The target is hydroxyacylglutathione hydrolase.

Target sequence: MIQIDALPAFSDNYIWLLQDTANRRCAVVDPGDDAPVLAWLGKHPGWVLEAILVTHHHHDHVGGVEALKHATGAQVFGPANERIPARDIALEDGAQVHVLGLAFDVLAMPGHTLGHIAYYTAQSPTPLLFSGDTLFAAGCGRLFEGTPEQMHHSLQRLAALPEQTQVYCAHEYTLSNLRFARAVEPHSEPVQQRFEAVTQLRADNRISLPSTIGIERQTNPFLRTAEISVKQKADEWKGHSNPTQASVFAALRSWKDVF

Starting binder sequence: SIEEVVERFFKKFNLDEENREKVLRLLEEFAEEVEGAEESQYTELIGEYAWKMMKAVKDLPIPYDDLYFLLMKFLKEFLAENQ

This is the structural model for those sequences.
Amino acid sequence: MIQIDALPAFSDNYIWLLQDTANRRCAVVDPGDDAPVLAWLGKHPGWVLEAILVTHHHHDHVGGVEALKHATGAQVFGPANERIPARDIALEDGAQVHVLGLAFDVLAMPGHTLGHIAYYTAQSPTPLLFSGDTLFAAGCGRLFEGTPEQMHHSLQRLAALPEQTQVYCAHEYTLSNLRFARAVEPHSEPVQQRFEAVTQLRADNRISLPSTIGIERQTNPFLRTAEISVKQKADEWKGHSNPTQASVFAALRSWKDVF
Amino acid sequence: SIEEVVERFFKKFNLDEENREKVLRLLEEFAEEVEGAEESQYTELIGEYAWKMMKAVKDLPIPYDDLYFLLMKFLKEFLAENQ
């Protein structure tokens, strides 16, 4: 049985810690800082860090990888099309990797970066997705390297996953993302209810993750580009019609970039 | 102008004098490295110096990816005005 905990890093990153408690083996996703991981291992003697899973090359996702590998011997997995420090296994779209006895499917997700990947497994009791900076709770990543069409296509692939899939994204952005979601869909009850719930969680200094694909389909404006109400708001903001879902996505992403 | 780009950045983030000095120091270093670099290296240098500024500037209540993105835009604008 795999338990998942968040290890906070920097101002708003989460390093995801996957724990096989029966065998005392663990894995981490996007360890931008080695210190929280080493501290956890120091408090849990007998645990072995088996693997480091990297979604993309940004410093807040890879900054601890080399030190962790040196200290632990963990195997490093990362996207083939990005420079990942100390990477042992280069991963392309459609690859499958075994970590902690689970088979993870690797999905190429160009948009935030061009070589970005996500890790998905259906072999847990509830399916798991580690989306890095592609899909956030109630949002999506900024386009540092990719195009709106690329990110839109990437997000549509993730939205097609089973609705109960748990989404573990890399940043605590849910409340700020919901402020934008409310601007896009001011009359949405699901968005308002989520906003109120997350506002309370954050007031109590509690993590807003994981999310689910189902909740994201109901409340994330970047997954709702087919909705007439979303298109109408995007057109109003742009000052012209956006005739395709990809163009609606591009308008929303541009709007949020200056929101 | 360069001065206008830098002043817009300082005002946008309401930087105090300590943070302004850190940014100006890093901009001088960036300008020197860019002068000695080929155009193919500019994107990497922009990312590197955006990261250095992320580490140097303290107490900004801005999400990580937003600040990093804005710093990269700032450095691109600075580079464009610096020729």
């Amino acid at each position: 049985m795999i338990q998942i905990d968040a290890l906070p890093a920097f101002s708003d990153n989460y390093i995801w810690l996957l724990q096989d408690t029966a065998n005392r083996r663990c894995a981490v996703v996007d360890p931008g800082d080695d210190a929280p991981v080493l501290a956890w291992l120091g408090k849990h003697p007998g645990w072995v860090l088996e693997a480091i899973l990297v979604t993309h090359h940004h410093h807040d996702h890879v900054g601890g990888v080399e030190a962790l590998k040196h200290a632990t011997g963990a195997q490093v997995f990362g996207p083939a099309n990005e420079r990942i420090p100390a990477r042992d296994i280069a991963l392309e779209d459609g690859a499958q990797v075994h970590v902690l006895g689970l088979a993870f499917d690797v999905l190429a997700m160009p948009g935030h970066t061009l070589g970005h990947i996500a890790y998905y497994t259906a072999q847990s009791p509830t399916p798991l997705l580690f989306s890095g900076d592609t899909l956030f709770a109630a949002g999506c990543g900024r386009l540092f390297e990719g195009t709106p069409e690329q990110m839109h296509h990437s997000l549509q692939r993730l939205a097609a996953l089973p609705e109960q899939t748990q989404v573990y994204c890399a940043h605590e952005y849910t409340l700020s993302n919901l402020r934008f979601a409310r601007a896009v869909e001011p009359h949405s009850e699901p968005v308002q209810q989520r906003f109120e719930a997350v506002t309370q969680l954050r007031a109590d200094n509690r993590i807003s993750l994981p999310s689910t694909i189902g909740i994201e389909r109901q409340t994330n404006p970047f997954l709702r580009t087919a909705e007439i109400s979303v298109k109408q708001k995007a057109d109003e903001w742009k000052g012209h019609s956006n005739p395709t879902q990809a163009s609606v996505f591009a308008a929303l992403r541009s709007w949020k970039d200056v929101f | 102008s360069i001065e206008e780009v830098v002043e817009r950045f300082f005002k946008k983030f309401n930087l105090d004098e300590e943070n302004r000095e850190k940014v100006l120091r890093l901009l001088e270093e960036f300008a020197e490295e860019v002068e000695g670099a080929e155009e193919s290296q500019y994107t990497e240098l922009i990312g590197e110096y955006a990261w250095k500024m992320m580490k140097a500037v303290k107490d900004l209540p801005i999400p990580y990816d937003d600040l990093y993105f804005l710093l990269m835009k700032f450095l691109k604008e600075f580079l464009a005005e610096n020729q």

All structures and outcomes here come from computed predictions, not from measurements of binding.

## Step 1

What does Asp65→Tyr/Asp66→Asn do to the starting binder?

The variant is predicted to bind much more weakly. In the binder's fourth helix, Asp66 originally forms a salt bridge with target Arg142, while Asp65 rests against target His171 and Tyr173. The variant cannot be placed reliably, so its contacts are unknown. Neutral asparagine cannot keep the salt bridge, but the bulky tyrosine may share the blame.

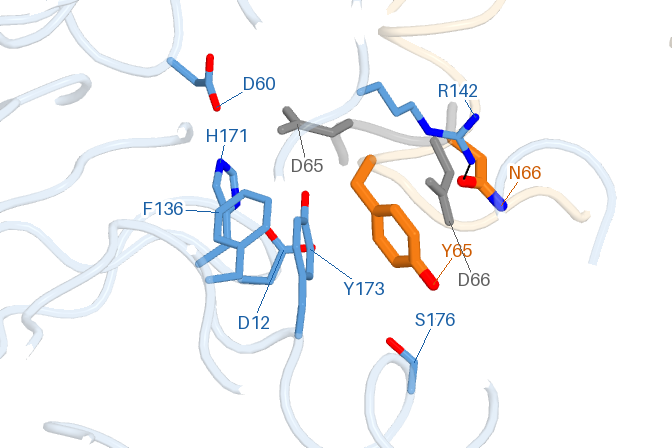
Asp65→Tyr/Asp66→Asn, with old side chains in gray, new ones in orange and target residues, including Arg142, His171 and Tyr173, in blue. Dashes in these pictures mark polar contacts in a single prediction; the text counts only contacts that most of the models share.

## Step 2

How does Pro63→Trp/Asp66→Glu fare?

The pair is predicted to be tolerated. The binder's loop residue Pro63 touches target Tyr173; tryptophan keeps that contact, reaches target Ser176 and hydrogen-bonds to target Asp12. Glu66, still acidic, preserves the salt bridge. However, the binder shifts and loses backbone hydrogen bonds at its Tyr64 and Asp65, perhaps offsetting the gains. The starting binder remains the working design.

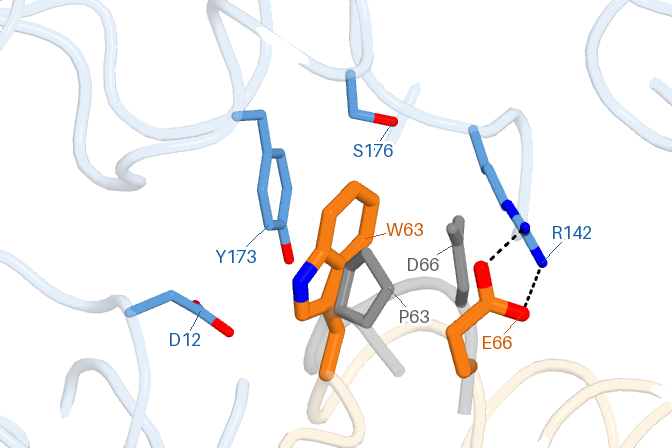
Pro63→Trp/Asp66→Glu with target Asp12, Arg142, Tyr173 and Ser176.

## Step 3

What comes of Glu18→Lys/Trp51→Phe?

Predicted binding is about the same, and neither mutation is kept. Position 18, in the binder's second helix, has no lasting target contact with either charge. In the third helix, Trp51 lies against target His59, and the smaller phenylalanine ring holds that contact while also touching target Phe10.

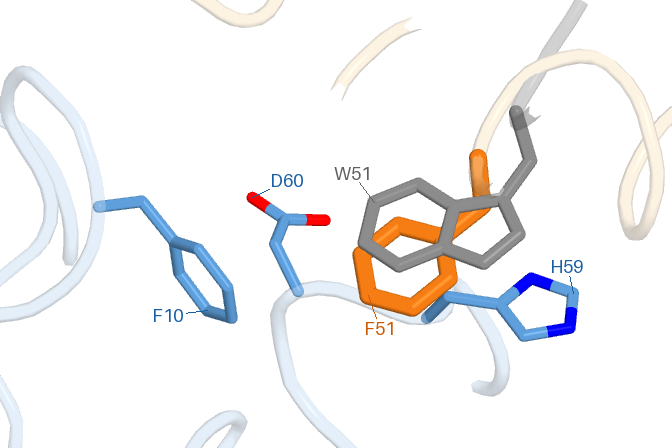
Trp51→Phe with target Phe10, His59 and Asp60.

## Step 4

What about Ser1→Gly/Trp51→Phe?

This is predicted to be tolerated, leaving the working design unchanged. The binder's first residue does not engage the target before or after. Phe51 again meets target Phe10 and His59, suggesting that either aromatic side chain suits this patch.

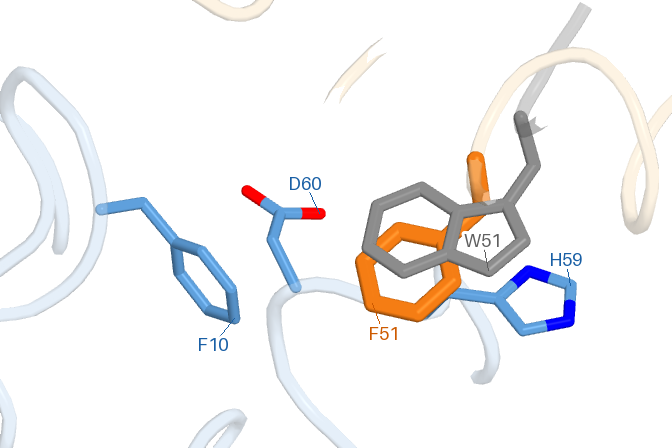
Trp51→Phe beside target Phe10, His59 and Asp60.

## Step 5

How does the binder respond to Tyr64→Leu/Asp66→Tyr?

The change is predicted to be severely damaging. Binder Tyr64, in the fourth helix, sits against target Asp60 and His171 and has backbone hydrogen bonds with target Asp12 and Tyr173. No dependable arrangement emerges for the variant. It loses both this ring and the charge facing target Arg142, and either loss could matter.

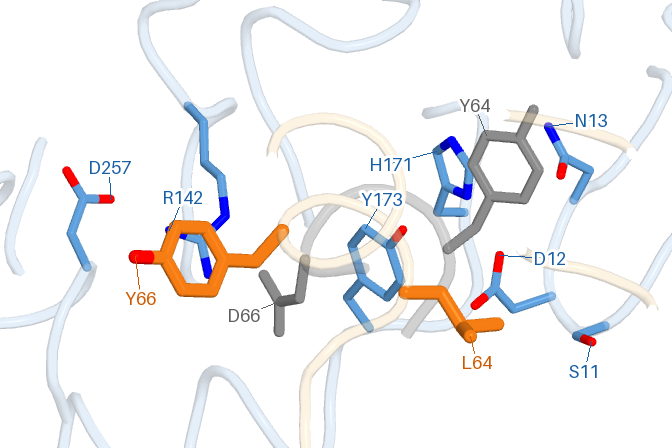
Tyr64→Leu/Asp66→Tyr with target residues including Asp12, Arg142, His171 and Tyr173.

## Step 6

What is the effect of Tyr64→Arg/Phe69→Ile?

Much weaker binding is predicted. Binder Phe69, also in the fourth helix, lies against target Arg142 and Phe144, whose flat groups can pair well with a ring. The variant removes two aromatic interface residues at once and has no trustworthy placement, so their effects cannot be separated.

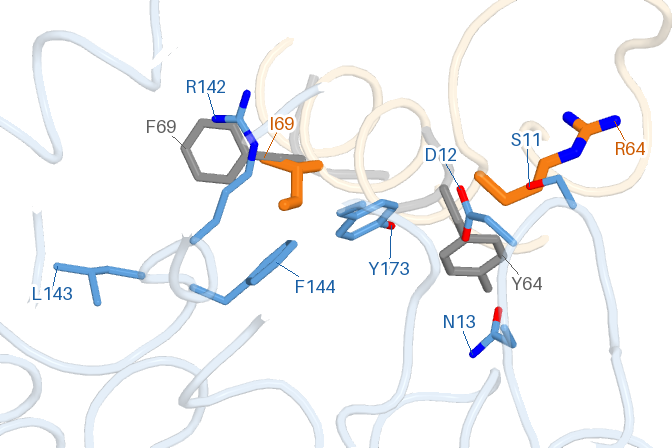
Tyr64→Arg/Phe69→Ile laid onto the working design's pose, with target residues including Asp12, Arg142, Phe144 and Tyr173.

## Step 7

Where does Arg20→Lys/Trp51→Phe lead?

The variant is predicted to bind about as tightly as the working design and is not adopted. Binder position 20, in the second helix, stays positive and makes no persistent target contact. Phe51 simply takes over the tryptophan's contact with target His59.

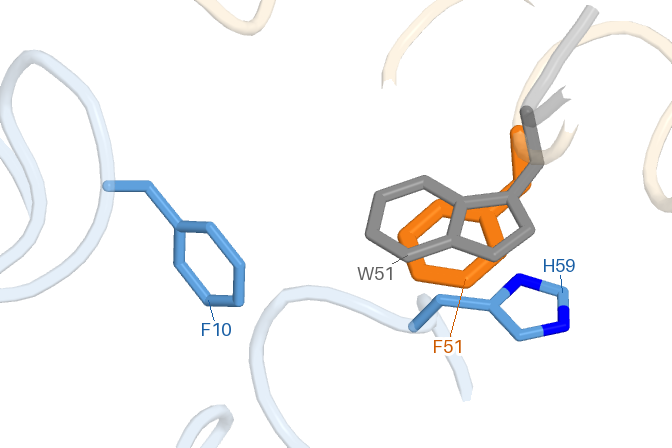
Trp51→Phe with target Phe10 and His59.

## Step 8

What happens with Tyr64→Arg/Phe69→Gln?

Together they are predicted to be highly damaging. The binder's rings facing target Asp60 and Phe144 give way to flexible polar side chains, and the modelled complex is too uncertain to show new contacts. Arg64 is shared with step 6, which makes it a suspect without isolating it.

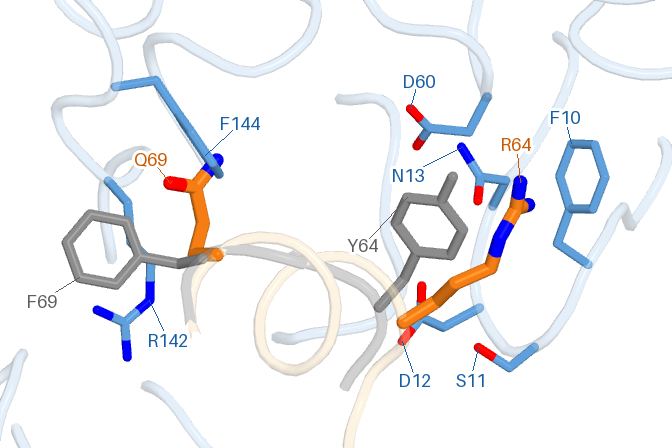
Tyr64→Arg/Phe69→Gln laid onto the working design's pose, with target residues including Asp12, Asp60, Arg142 and Phe144.

## Step 9

How does Tyr68→Gln/Phe69→Lys compare with the working design?

It is predicted to bind far more weakly. Both original rings in the binder's fourth helix press against target Phe144. Gln68 only grazes it, and Lys69 finds no stable partner, possibly disfavored by the positive target Arg142. The binder shifts and gains contacts with target His59 and Gly32, which apparently do not compensate.

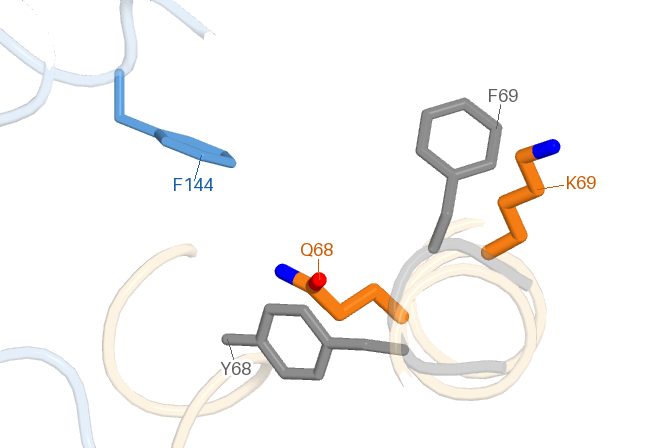
Tyr68→Gln/Phe69→Lys with target Phe144, the old binder laid onto the new pose.

## Step 10

What follows from Tyr64→Arg/Asp65→Glu?

The pair is predicted to be very damaging. Binder Asp65 lies near the like charges of target Asp60 and Asp133, and glutamate keeps that charge on a longer side chain. With no reliable placement, contacts cannot explain the result, although Arg64 again accompanies a large loss.

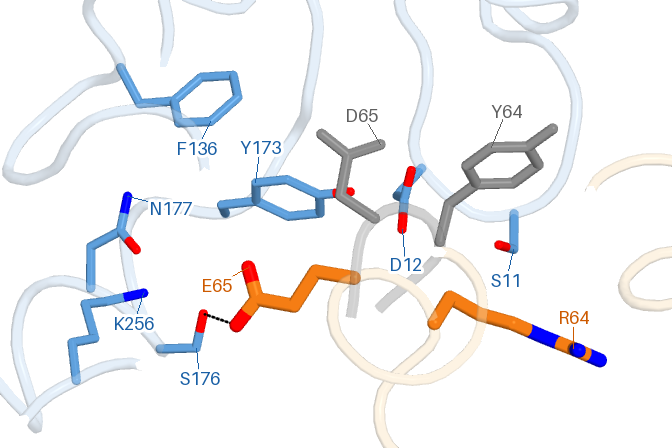
Tyr64→Arg/Asp65→Glu with target residues including Ser11, Asp12, Phe136 and Tyr173.

## Step 11

How does Asp65→Asn/Asp66→Ser turn out?

This binder is predicted to bind much more weakly, and its position on the target is uncertain. Neutralizing binder Asp65 might ease repulsion from the target's aspartates, but Ser66 cannot form the salt bridge to target Arg142. Either that loss outweighs any relief, or Asp65 is more useful than its neighbors suggest.

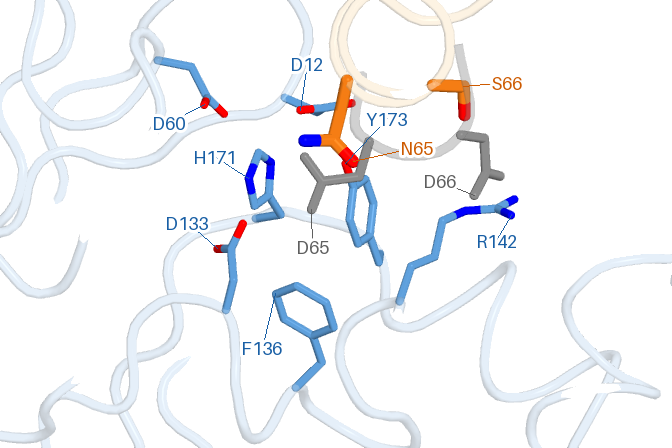
Asp65→Asn/Asp66→Ser with target residues including Asp60, Asp133 and Arg142.

## Step 12

What does Asp66→Tyr/Phe69→Asp bring?

It is predicted to be strongly damaging. Both original binder residues contact target Arg142, and Phe69 also meets target Phe144. Trading the places of acid and ring yields no credible complex, suggesting that the location of each chemical group matters.

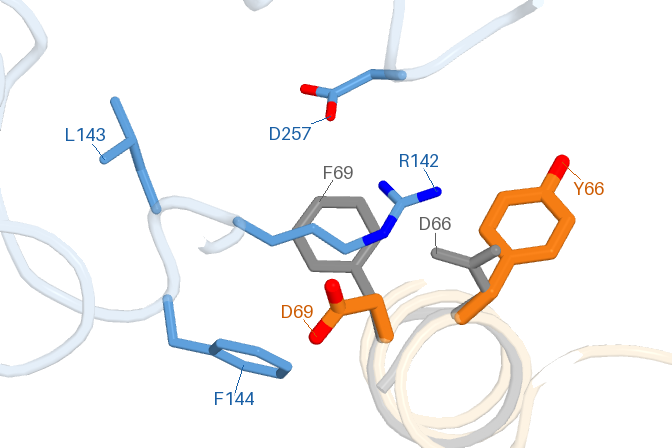
Asp66→Tyr/Phe69→Asp laid onto the working design's pose, with target Arg142, Leu143, Phe144 and Asp257.

## Step 13

What is the result of Trp51→Phe/Phe69→Leu?

Far weaker binding is predicted, and the variant's contacts cannot be established. Since Phe51 is tolerated in earlier steps, Leu69 is the likelier cause. Its branched side chain may fit poorly against target Arg142 and Phe144, where hydrophobicity alone seems insufficient. The working design is still the starting binder.

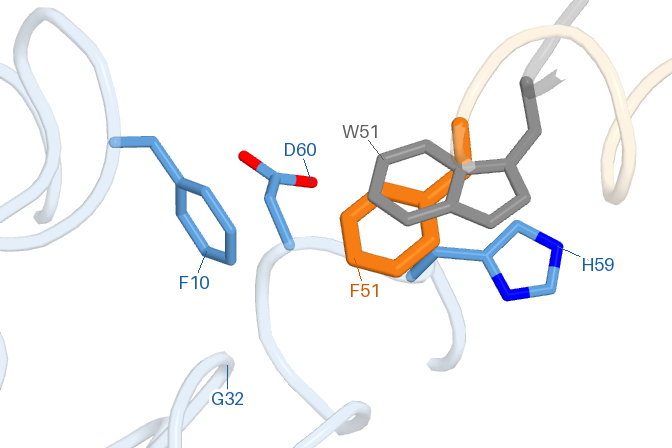
Trp51→Phe with target Phe10, Gly32, His59 and Asp60.

## Step 14

How does Glu44→Asp/Glu48→Lys fare?

The variant is predicted to bind more tightly and becomes the working design. Neither glutamate, in the binder's third helix, holds a target contact. The shorter Asp44 forms a salt bridge with target Arg83, while Lys48 only brushes target His59.

Elsewhere, binder Gly47 gains a backbone hydrogen bond with target His59, and binder Met54 and Tyr64 meet target Phe10 and His58, respectively. Binder Pro63 leaves target Tyr173, and Tyr64 loses its links to target Asp12 and His171. The new salt bridge is a plausible contributor, but neither mutation is tested alone.

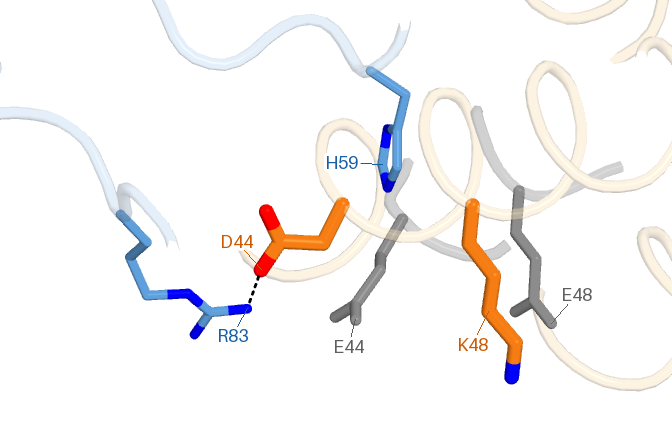
Glu44→Asp/Glu48→Lys with target His59 and Arg83.

## Step 15

What does Pro61→Lys/Phe69→Gln do to this working design?

The pair is predicted to be advantageous and is carried forward. In the binder's loop, Pro61 scarcely reaches target Ser11, whereas Lys61 makes a backbone hydrogen bond with it, perhaps because removing proline frees the backbone. Gln69 keeps the phenylalanine's contact with target Phe144 and adds a hydrogen bond to target Arg142.

Either mutation could supply the gain. Gln69 also appears in step 8, so the loss there probably reflects Arg64 or the different surrounding sequence.

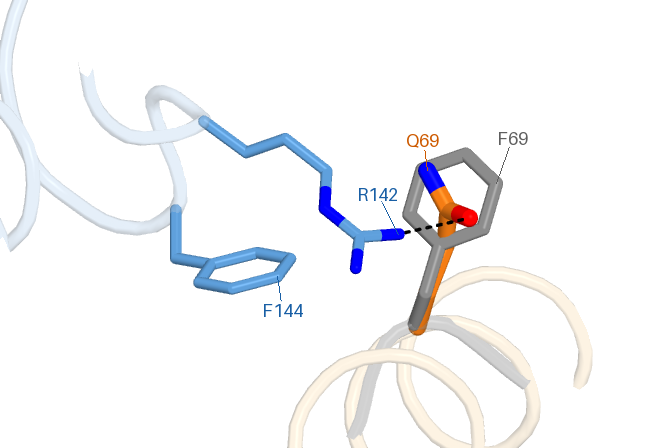
Phe69→Gln with target Arg142 and Phe144.

## Step 16

What comes of Arg25→Lys/Trp51→Phe?

It is predicted to be tolerated but is not kept. Binder position 25, in the second helix, has no regular target partner either way. Trp51 now touches target Phe10, His59 and Gly63, and phenylalanine retains the first two. Binder Lys61 settles against target Ser11, while binder Tyr64 loses a hydrogen bond to target His59; these changes may balance.

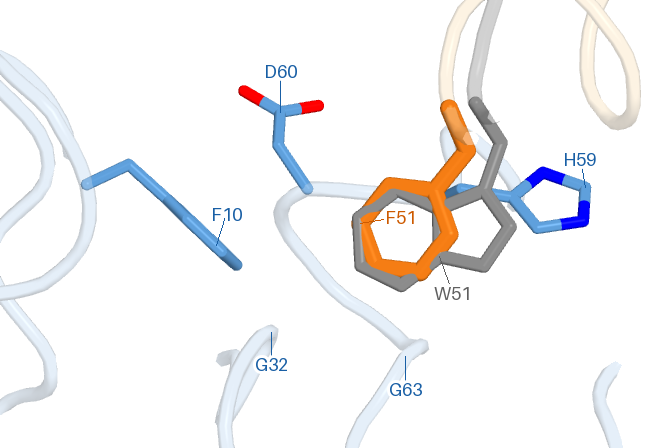
Trp51→Phe with target residues including Phe10, His59 and Gly63.

## Step 17

What happens with Ala31→Val/Thr43→Ile?

Predicted binding is essentially unchanged, so the working design stays. Neither residue at position 31, in the binder's second helix, engages the target. In the third helix, Thr43 skims target His57 and Glu145, and the larger isoleucine rests against Glu145. Binder Met72 meanwhile loses contact with target Phe144, possibly cancelling any benefit.

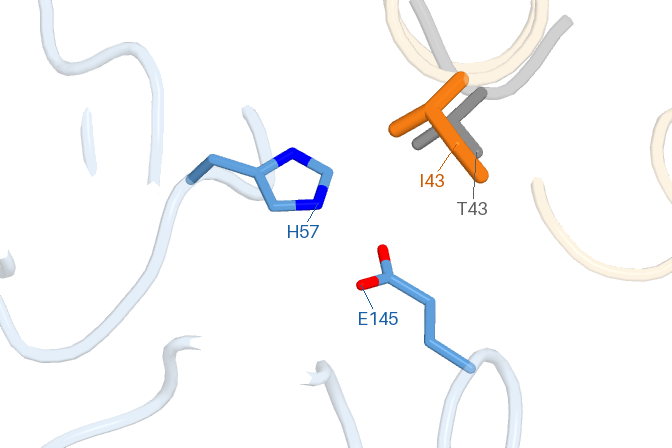
Thr43→Ile with target His57 and Glu145.

## The resulting design

Which design is best overall?

The binder carrying Glu44→Asp/Glu48→Lys/Pro61→Lys/Phe69→Gln, from steps 14 and 15, is predicted to bind much more tightly than the start, with a confidently modelled interface.

Final sequence: SIEEVVERFFKKFNLDEENREKVLRLLEEFAEEVEGAEESQYTDLIGKYAWKMMKAVKDLKIPYDDLYQLLMKFLKEFLAENQ

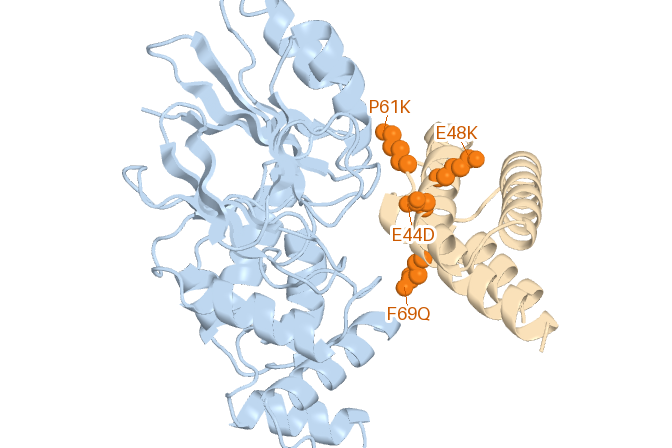
The final complex, with the target in pale blue, the binder in pale orange and side chains that differ from the start as orange spheres.

What does this target want from a binder?

In the binder's fourth helix, the predictions favor an acid at position 66 for target Arg142, tyrosine at 64 against target His58, His59 and Asp60, and Tyr68 and Met72 around target Phe144. Binder position 69 seems to need a side chain that can lie against Phe144: phenylalanine serves, as does glutamine in the final design, where it also hydrogen-bonds to Arg142.

Elsewhere on the binder, they favor an aromatic ring at 51 for target Phe10 and His59, with Met54 alongside. They also favor Asp44 facing target Arg83, introduced with Lys48, and Lys61 making a backbone hydrogen bond with target Ser11.

The predictions argue against removing the binder's charge at 66, replacing Tyr64 with arginine or leucine, or putting branched aliphatic or charged residues at 69. Replacing Asp65 also looks risky, despite the target acids nearby. All these cautions come from paired mutations, so each position's own share remains an inference.